Scientist: The target is a bacterial ribosome-associated protein, or possibly one domain of it: MTNRDDHAATTSDAPAHAESLPLRDDMIRLGQALKLAALVDDGAMAREVIEAGEVTVNGQVRTQRGAQLRDGDVVEFAGEAFVVAASRA

The starting binder is a nanobody: EVQLVESGGGLVQPGGSLTLSCAASGFTVSSPTMAWYRQAPGKKRELVAFITMLGKTRYMDSVKGRFTISRDNAKNSVYLQMNSLRAEDTAVYYCAAIFPNKPGISWGQGTLVTVSS

Predicted structure:
Amino acid sequence: MTNRDDHAATTSDAPAHAESLPLRDDMIRLGQALKLAALVDDGAMAREVIEAGEVTVNGQVRTQRGAQLRDGDVVEFAGEAFVVAASRA
Amino acid sequence: EVQLVESGGGLVQPGGSLTLSCAASGFTVSSPTMAWYRQAPGKKRELVAFITMLGKTRYMDSVKGRFTISRDNAKNSVYLQMNSLRAEDTAVYYCAAIFPNKPGISWGQGTLVTVSS
């Protein structure tokens, strides 16, 4: 029960407005997903932020840019979030 | 305790410039991604710019070439230089810290920028 001081600790509700990232395939790699969501400019930036531990998938830090994402996976970076939406789902 | 205090907001004419400051305490500004968000009346809070732990920057398209985010580790502060301001830039601007190992975003209290003749 979070009742004592969580009034001061409530700072965010992300991903309150997570946008869907539609896929043509049933899987996308994490680095590709960041590029497709326009959160990074290129693959080099994707690699840097992922390997630095700045990106989470379903609330867990993932450090490999080749990590496979499936329908329903939630990616967060830089305070933004998106949910993967596979075309075959 | 993480604290973010924005300053530098105010009234400015179209075409003018303004520098927003965000003084951080309780953490080092290079240890998370630092960002500026803004919220115009009746609109959702939106990302404006961010600077990563490694110093990479990114901007929303509508502010590219006009706004610059920067970080001063010695002053433990983040800045947003805003040039060529337009009426649509009018908003409350929020400093944000995003720690990858913590849920949520740490927000400042905001500073109002009004662009009006």

With each chain numbered sequentially, how does it sit?

Colleague: The structures and outcomes here are all computed predictions, not measurements. CDR2 covers a hydrophobic patch, with F50 against target M45, F77 and A78, and R58 forming a salt bridge to target D41. Binder T33 and the backbone of M53 hydrogen-bond to target E54. Framework Y37 and L47, with I98 and I105 of CDR3, meet the target stretch from A78 to E80.

Scientist: What happens with F50S in CDR2 and I98V in CDR3?

Colleague: That variant ranks far lower, so the start stays. The phenylalanine lies on target M45, F77 and A78, and the isoleucine on A78 and G79; after the swaps, the binder cannot be placed reliably. Polar serine may suit that greasy patch poorly, though the two effects are not separated here.

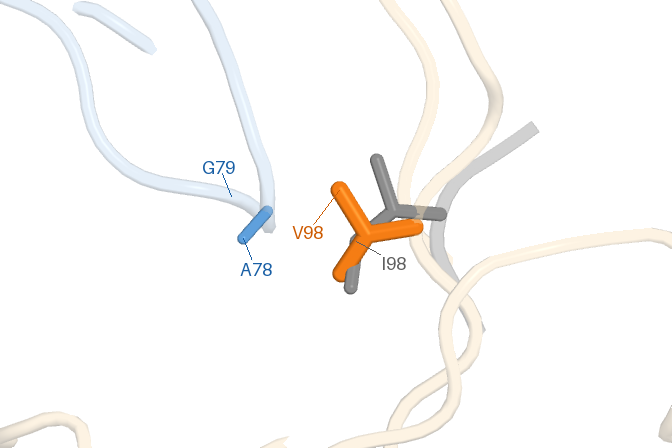
I98V is laid onto the earlier pose near target A78 and G79, with the old side chain gray, the new one orange and target residues blue. Here and below, any dashes link polar atoms that lie close in one sampled model; a bond that most other predictions lack is treated as absent in the text.

Scientist: And R58K in CDR2 with I105V in CDR3?

Colleague: Predicted binding is far stronger, making this the best design so far. Lysine keeps the salt bridge to target D41 and contact with L39, giving up arginine's hydrogen bond to the A38 backbone and its packing on V40 and M45. Valine only grazes target G79, where isoleucine rests, and D6. The pose shifts, and binder Y37 gains packing against target E80. The shorter side chains may let the binder settle better, but neither earns the credit alone.

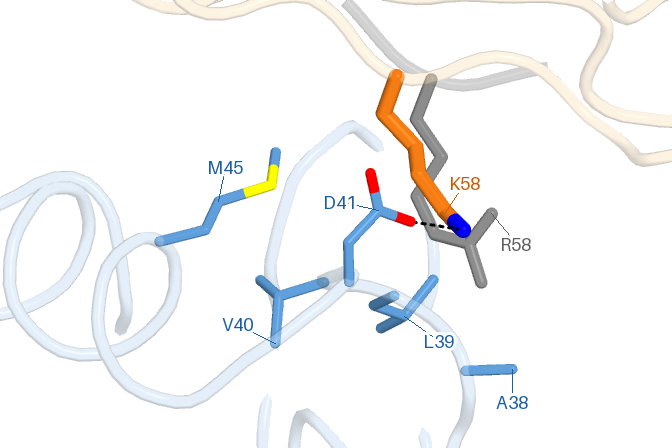
R58K is shown with target A38, L39, V40, D41 and M45.

Scientist: From there, what about I98S and V105P, both in CDR3?

Colleague: It ranks far lower and is dropped. With no dependable pose, nothing can be said to replace I98's packing on target A78 and G79. Serine removes hydrophobic surface and proline constrains the backbone, so either could be responsible.

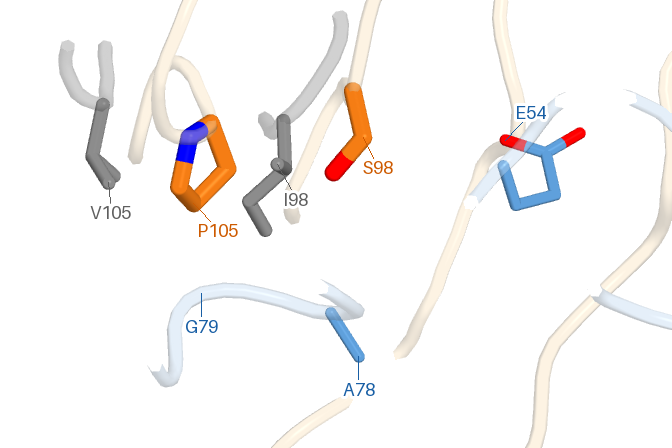
I98S and V105P appear with target E54, A78 and G79.

Scientist: What does N101W do in that loop?

Colleague: The ranking is about the same, so asparagine stays. Neither residue holds a steady contact with the target, which suggests the large ring adds nothing to the interface.

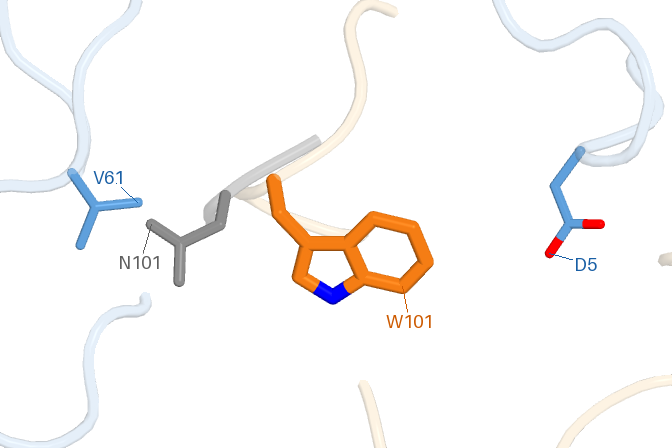
N101W is shown with target D5 and V61.

Scientist: How about T57L in CDR2?

Colleague: Predicted binding is essentially unchanged, and the swap is not kept. Threonine brushes target M45, while leucine, in a shifted pose, brushes M45 and D41. The position seems too peripheral for extra hydrophobic bulk to matter.

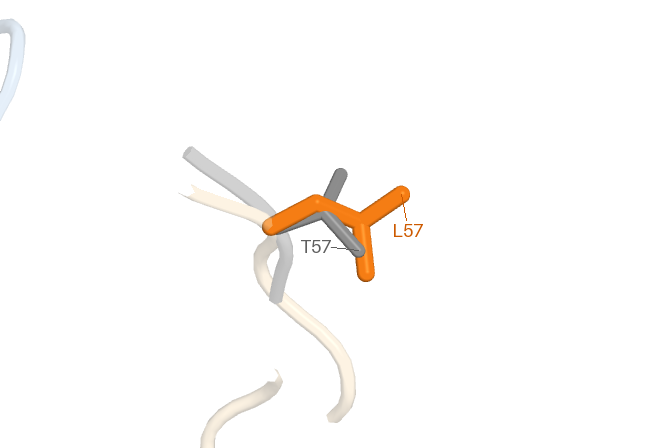
T57L is shown with no target residue near enough to draw.

Scientist: Suppose M53H in CDR2 comes with P100R in CDR3?

Colleague: The pair ranks far lower and is set aside. Binder M53 packs against target E54 and bonds to it through the backbone, while P100 rests on target G53 and E54. The variant's placement is uncertain. Arginine might seem a match for glutamate, but losing proline's rigidity or methionine's fit may outweigh any attraction.

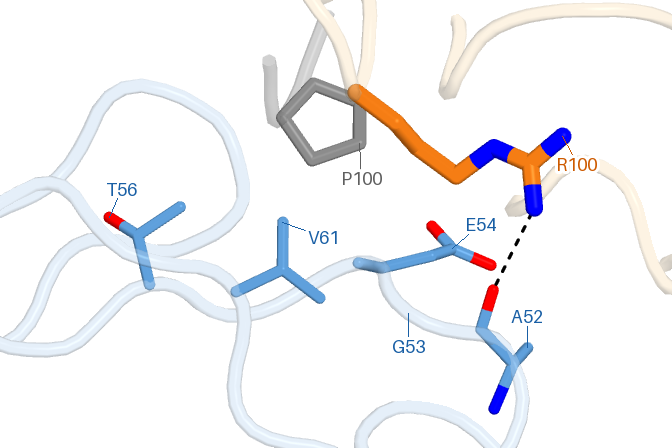
P100R appears with target A52, G53, E54, T56 and V61.

Scientist: What about T33H alone, in CDR1?

Colleague: Predicted binding is far weaker, so threonine remains. It hydrogen-bonds to target E54 and packs against A78, whereas histidine yields no trustworthy pose. Threonine offers a hydroxyl and a methyl in little space, an arrangement the ring probably cannot copy.

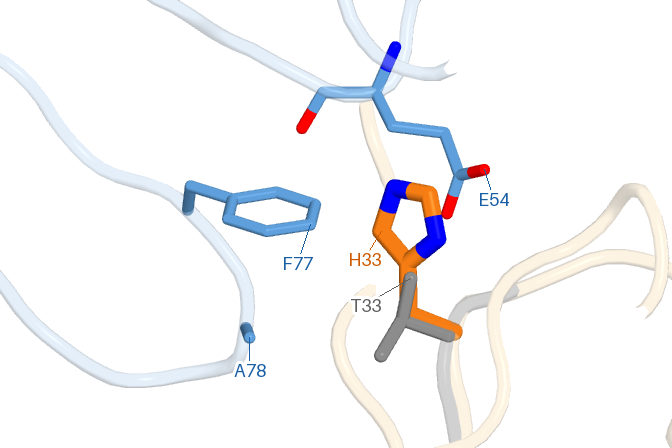
T33H is overlaid on the earlier pose beside target E54, F77 and A78.

Scientist: How does K58R fare alongside I98V?

Colleague: It ranks lower, and neither swap is carried forward. Arginine reaches the target's A38 backbone and M45 again but lacks the D41 salt bridge, and valine keeps target A78 but loses G79. As the pose shifts, binder T52 and L54 gain hydrogen bonds to target E48, the backbone bond to target E54 passes from binder M53 to T33, and T33 leaves target A78. The missing salt bridge is one plausible cost among several.

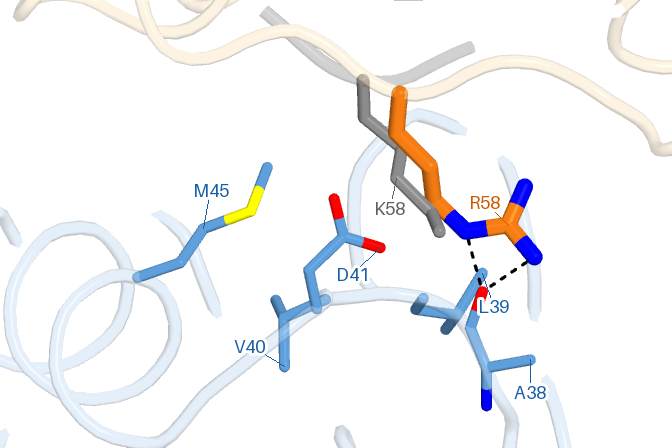
K58R is shown among target A38, L39, V40, D41 and M45.

Scientist: Back in CDR1, what does T33N do?

Colleague: This variant ranks far lower and is discarded. No convincing pose emerges to show whether asparagine can reach target E54 or A78. It can form hydrogen bonds, so polarity alone seems insufficient; threonine's compact, branched shape probably matters too.

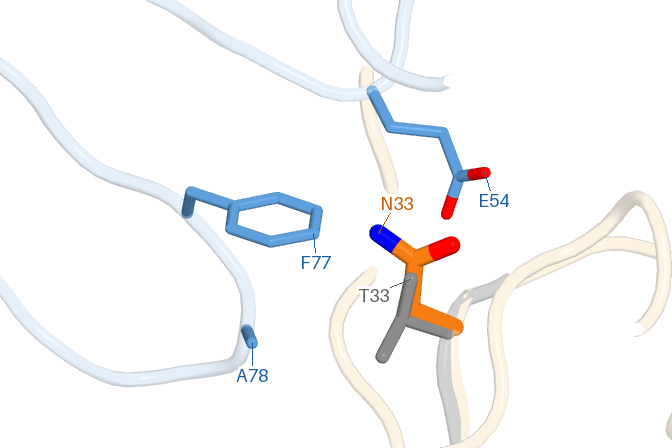
T33N is laid onto the earlier pose with target E54, F77 and A78.

Scientist: And L54S in CDR2 with V105I in CDR3?

Colleague: Binding is predicted to be weaker, so both are left behind. Serine trades leucine's packing on target E48 for a hydrogen bond, isoleucine regains fuller contact with target G79, and the pose moves. A hydrogen bond that competes with water may not repay lost packing, although the isoleucine could also be the cause.

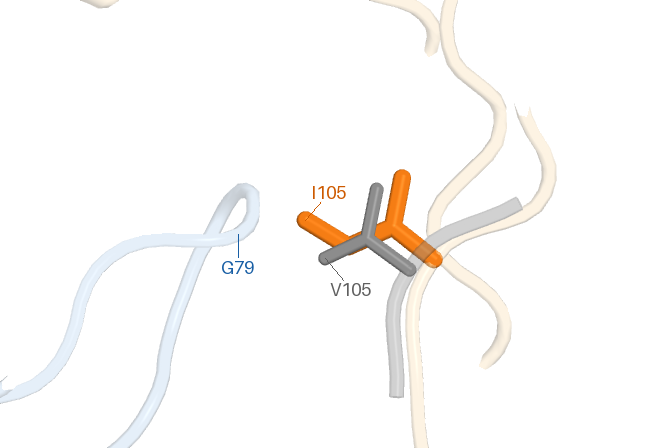
V105I appears beside target G79.

Scientist: What comes of T52Y and K58V together in CDR2?

Colleague: They rank far lower and are not kept. Threonine sits against target V49 and lysine pairs with target D41, but the variant has no reliable placement. Tyrosine may crowd the target helix, and valine cannot form a salt bridge.

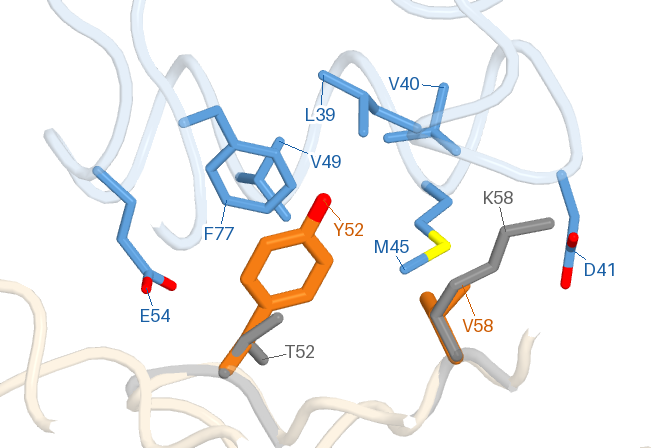
T52Y and K58V are overlaid on the earlier pose near target L39, D41, M45, V49 and E54.

Scientist: What about T33H with K58I?

Colleague: Predicted binding is far weaker, and the best design so far stands. The swaps replace side chains that partner target E54 and D41, and the pose becomes uncertain. Since T33H is so costly alone, this says little about isoleucine.

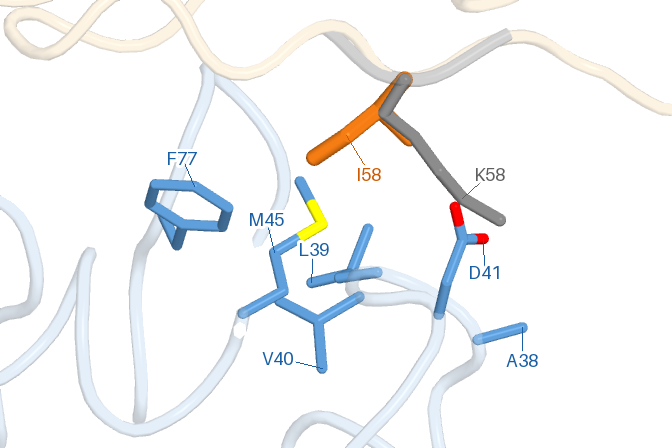
K58I is laid onto the earlier pose near target L39, V40, D41 and M45.

Scientist: And two alanines in CDR2, T52A and K56A?

Colleague: The ranking hardly moves, so neither is adopted. Binder A52 only skims target E48, V49 and E54, where threonine packs against V49. Binder A56 keeps contact with target M45 and replaces lysine's packing on E48 with a backbone hydrogen bond. The shifted pose also brings binder K58 onto target V40 and M45, perhaps compensating. Neither original side chain appears essential.

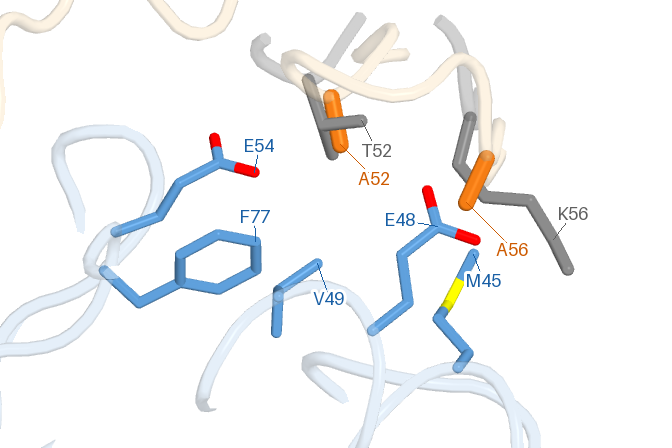
T52A and K56A are shown with target M45, E48, V49, E54 and F77.

Scientist: How do N101L and V105N do in CDR3?

Colleague: The variant ranks lower and is dropped. Leucine finds target V61, where the original asparagine has no steady partner, and binder N105 grazes target G79 but no longer D6. In the shifted pose, binder T33 adds a backbone bond to target E54, and K58 reaches target V40. These contacts, mostly gains, do not explain the decline.

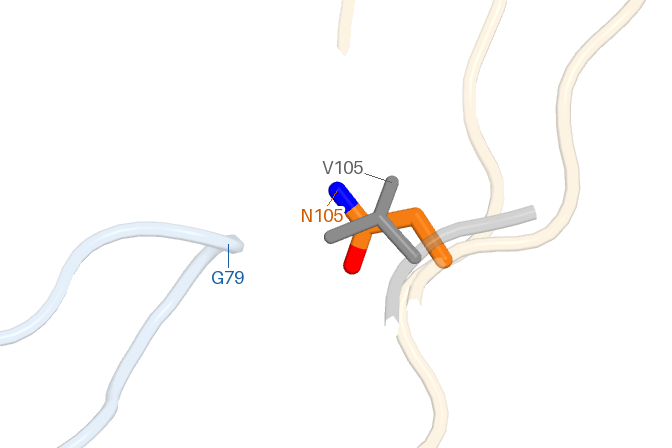
V105N appears next to target G79.

Scientist: What does K58V do by itself?

Colleague: It ranks far lower, so lysine stays. Lysine touches target L39 and pairs with D41; with valine, the prediction settles on no clear pose. This isolates the position and suggests it needs reach, positive charge or both.

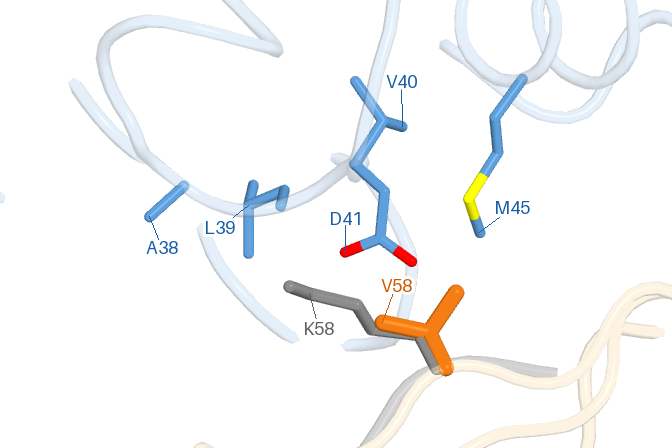
K58V is overlaid on the earlier pose with target A38, L39, V40, D41 and M45.

Scientist: What about K56R in CDR2 with I98V in CDR3?

Colleague: Predicted binding is stronger, and this becomes the best design so far. Lysine merely lies against target M45 and E48, while arginine keeps M45 and forms a salt bridge with E48. Valine holds target A78 and releases G79. Arginine's longer reach and broad charged group plausibly suit the acidic helix surface, though no variant tests that swap alone.

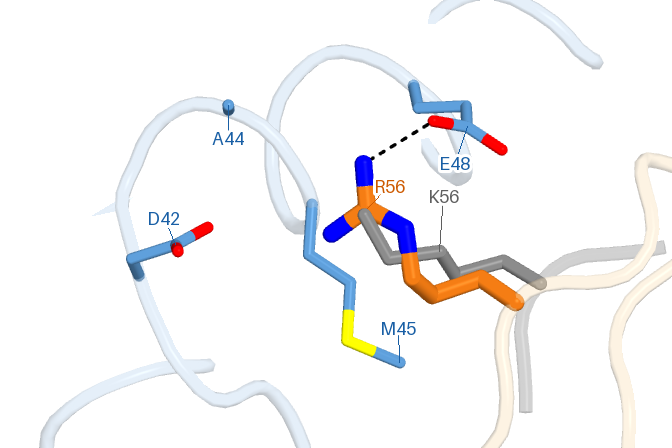
K56R is shown with target D42, A44, M45 and E48.

Scientist: And K58D in CDR2 with P100Y in CDR3?

Colleague: That combination ranks far lower and is not kept. Beforehand, lysine lies on target L39 and V40 and pairs with D41, while proline just brushes target G53 and V61. Afterwards, the binder's position is unresolved. Aspartate probably repels target D41, and tyrosine may also disturb CDR3.

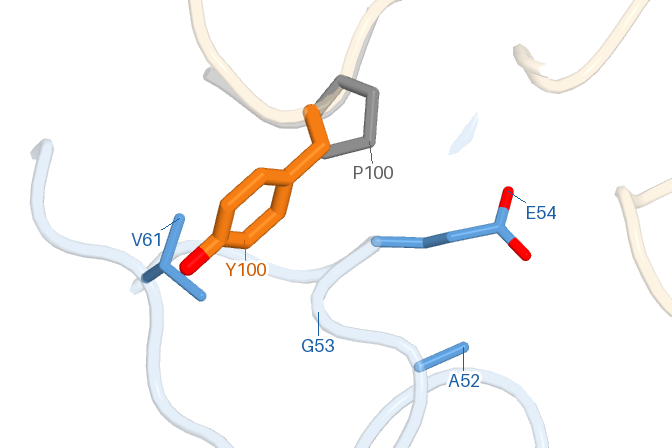
P100Y is laid onto the earlier pose near target A52, G53, E54 and V61.

Scientist: What happens with F50V in CDR2?

Colleague: It ranks higher and is carried forward. Of phenylalanine's contacts with target M45, F77 and A78, valine keeps only A78. However, binder K58 gains a hydrogen bond to the target's A38 backbone and packing against D41, so a smaller side chain may let its neighbour sit better. The earlier serine variant also carries V98, hinting that hydrophobic character matters at position 50, although other residues differ too.

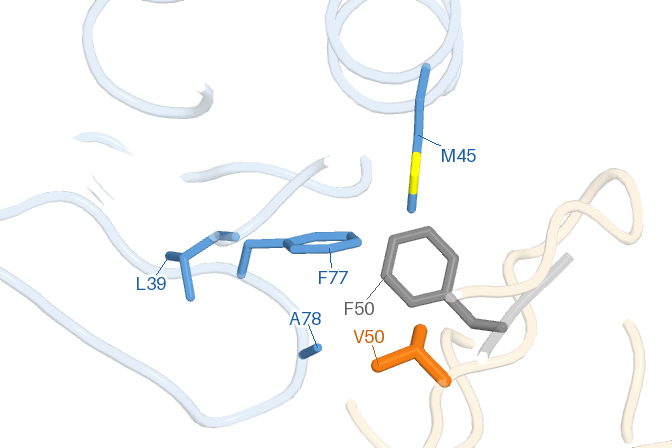
F50V appears with target L39, M45, F77 and A78.

Scientist: Which design is best overall?

Colleague: The one carrying F50V, K56R, R58K, I98V and I105V, which ranks far higher than the start and has a confidently predicted interface: EVQLVESGGGLVQPGGSLTLSCAASGFTVSSPTMAWYRQAPGKKRELVAVITMLGRTKYMDSVKGRFTISRDNAKNSVYLQMNSLRAEDTAVYYCAAVFPNKPGVSWGQGTLVTVSS

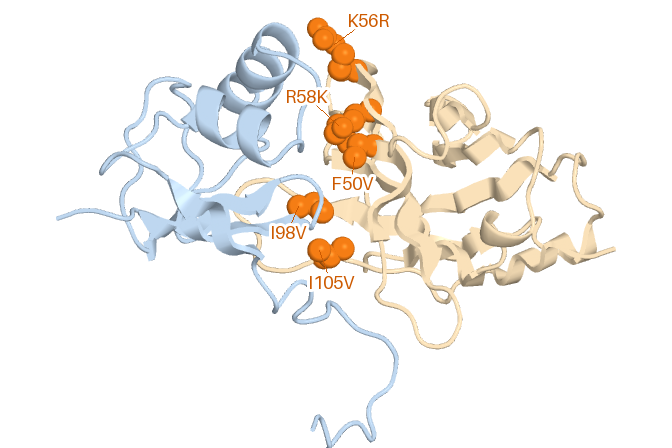
The final complex shows the target in pale blue and the binder in pale orange, with side chains that differ from the start as orange spheres.

Scientist: So what does this target want from a binder?

Colleague: The predictions favor long, positive CDR2 side chains facing the target's acidic residues. Binder K58 pairs with target D41, and R56 with target D42 and E48, while both also lie against target M45. Binder position 33 favors threonine, which links target E54 and A78. Modest hydrophobic side chains at binder positions 50 and 98 cover target A78, with valine outranking phenylalanine at 50.

Binder Y37 bonds to the target backbone from A78 to E80, and binder L47, M53 and L54 meet target E80, E54 and E48 respectively, though none of these is varied alone.

The predictions argue against histidine or asparagine at binder position 33, and against a short, uncharged residue at 58. Less certainly, because they come in pairs, they disfavor aspartate at 58, serine at 50, 54 or 98, and large replacements for P100. Extra bulk at 57 or 101 brings no predicted benefit.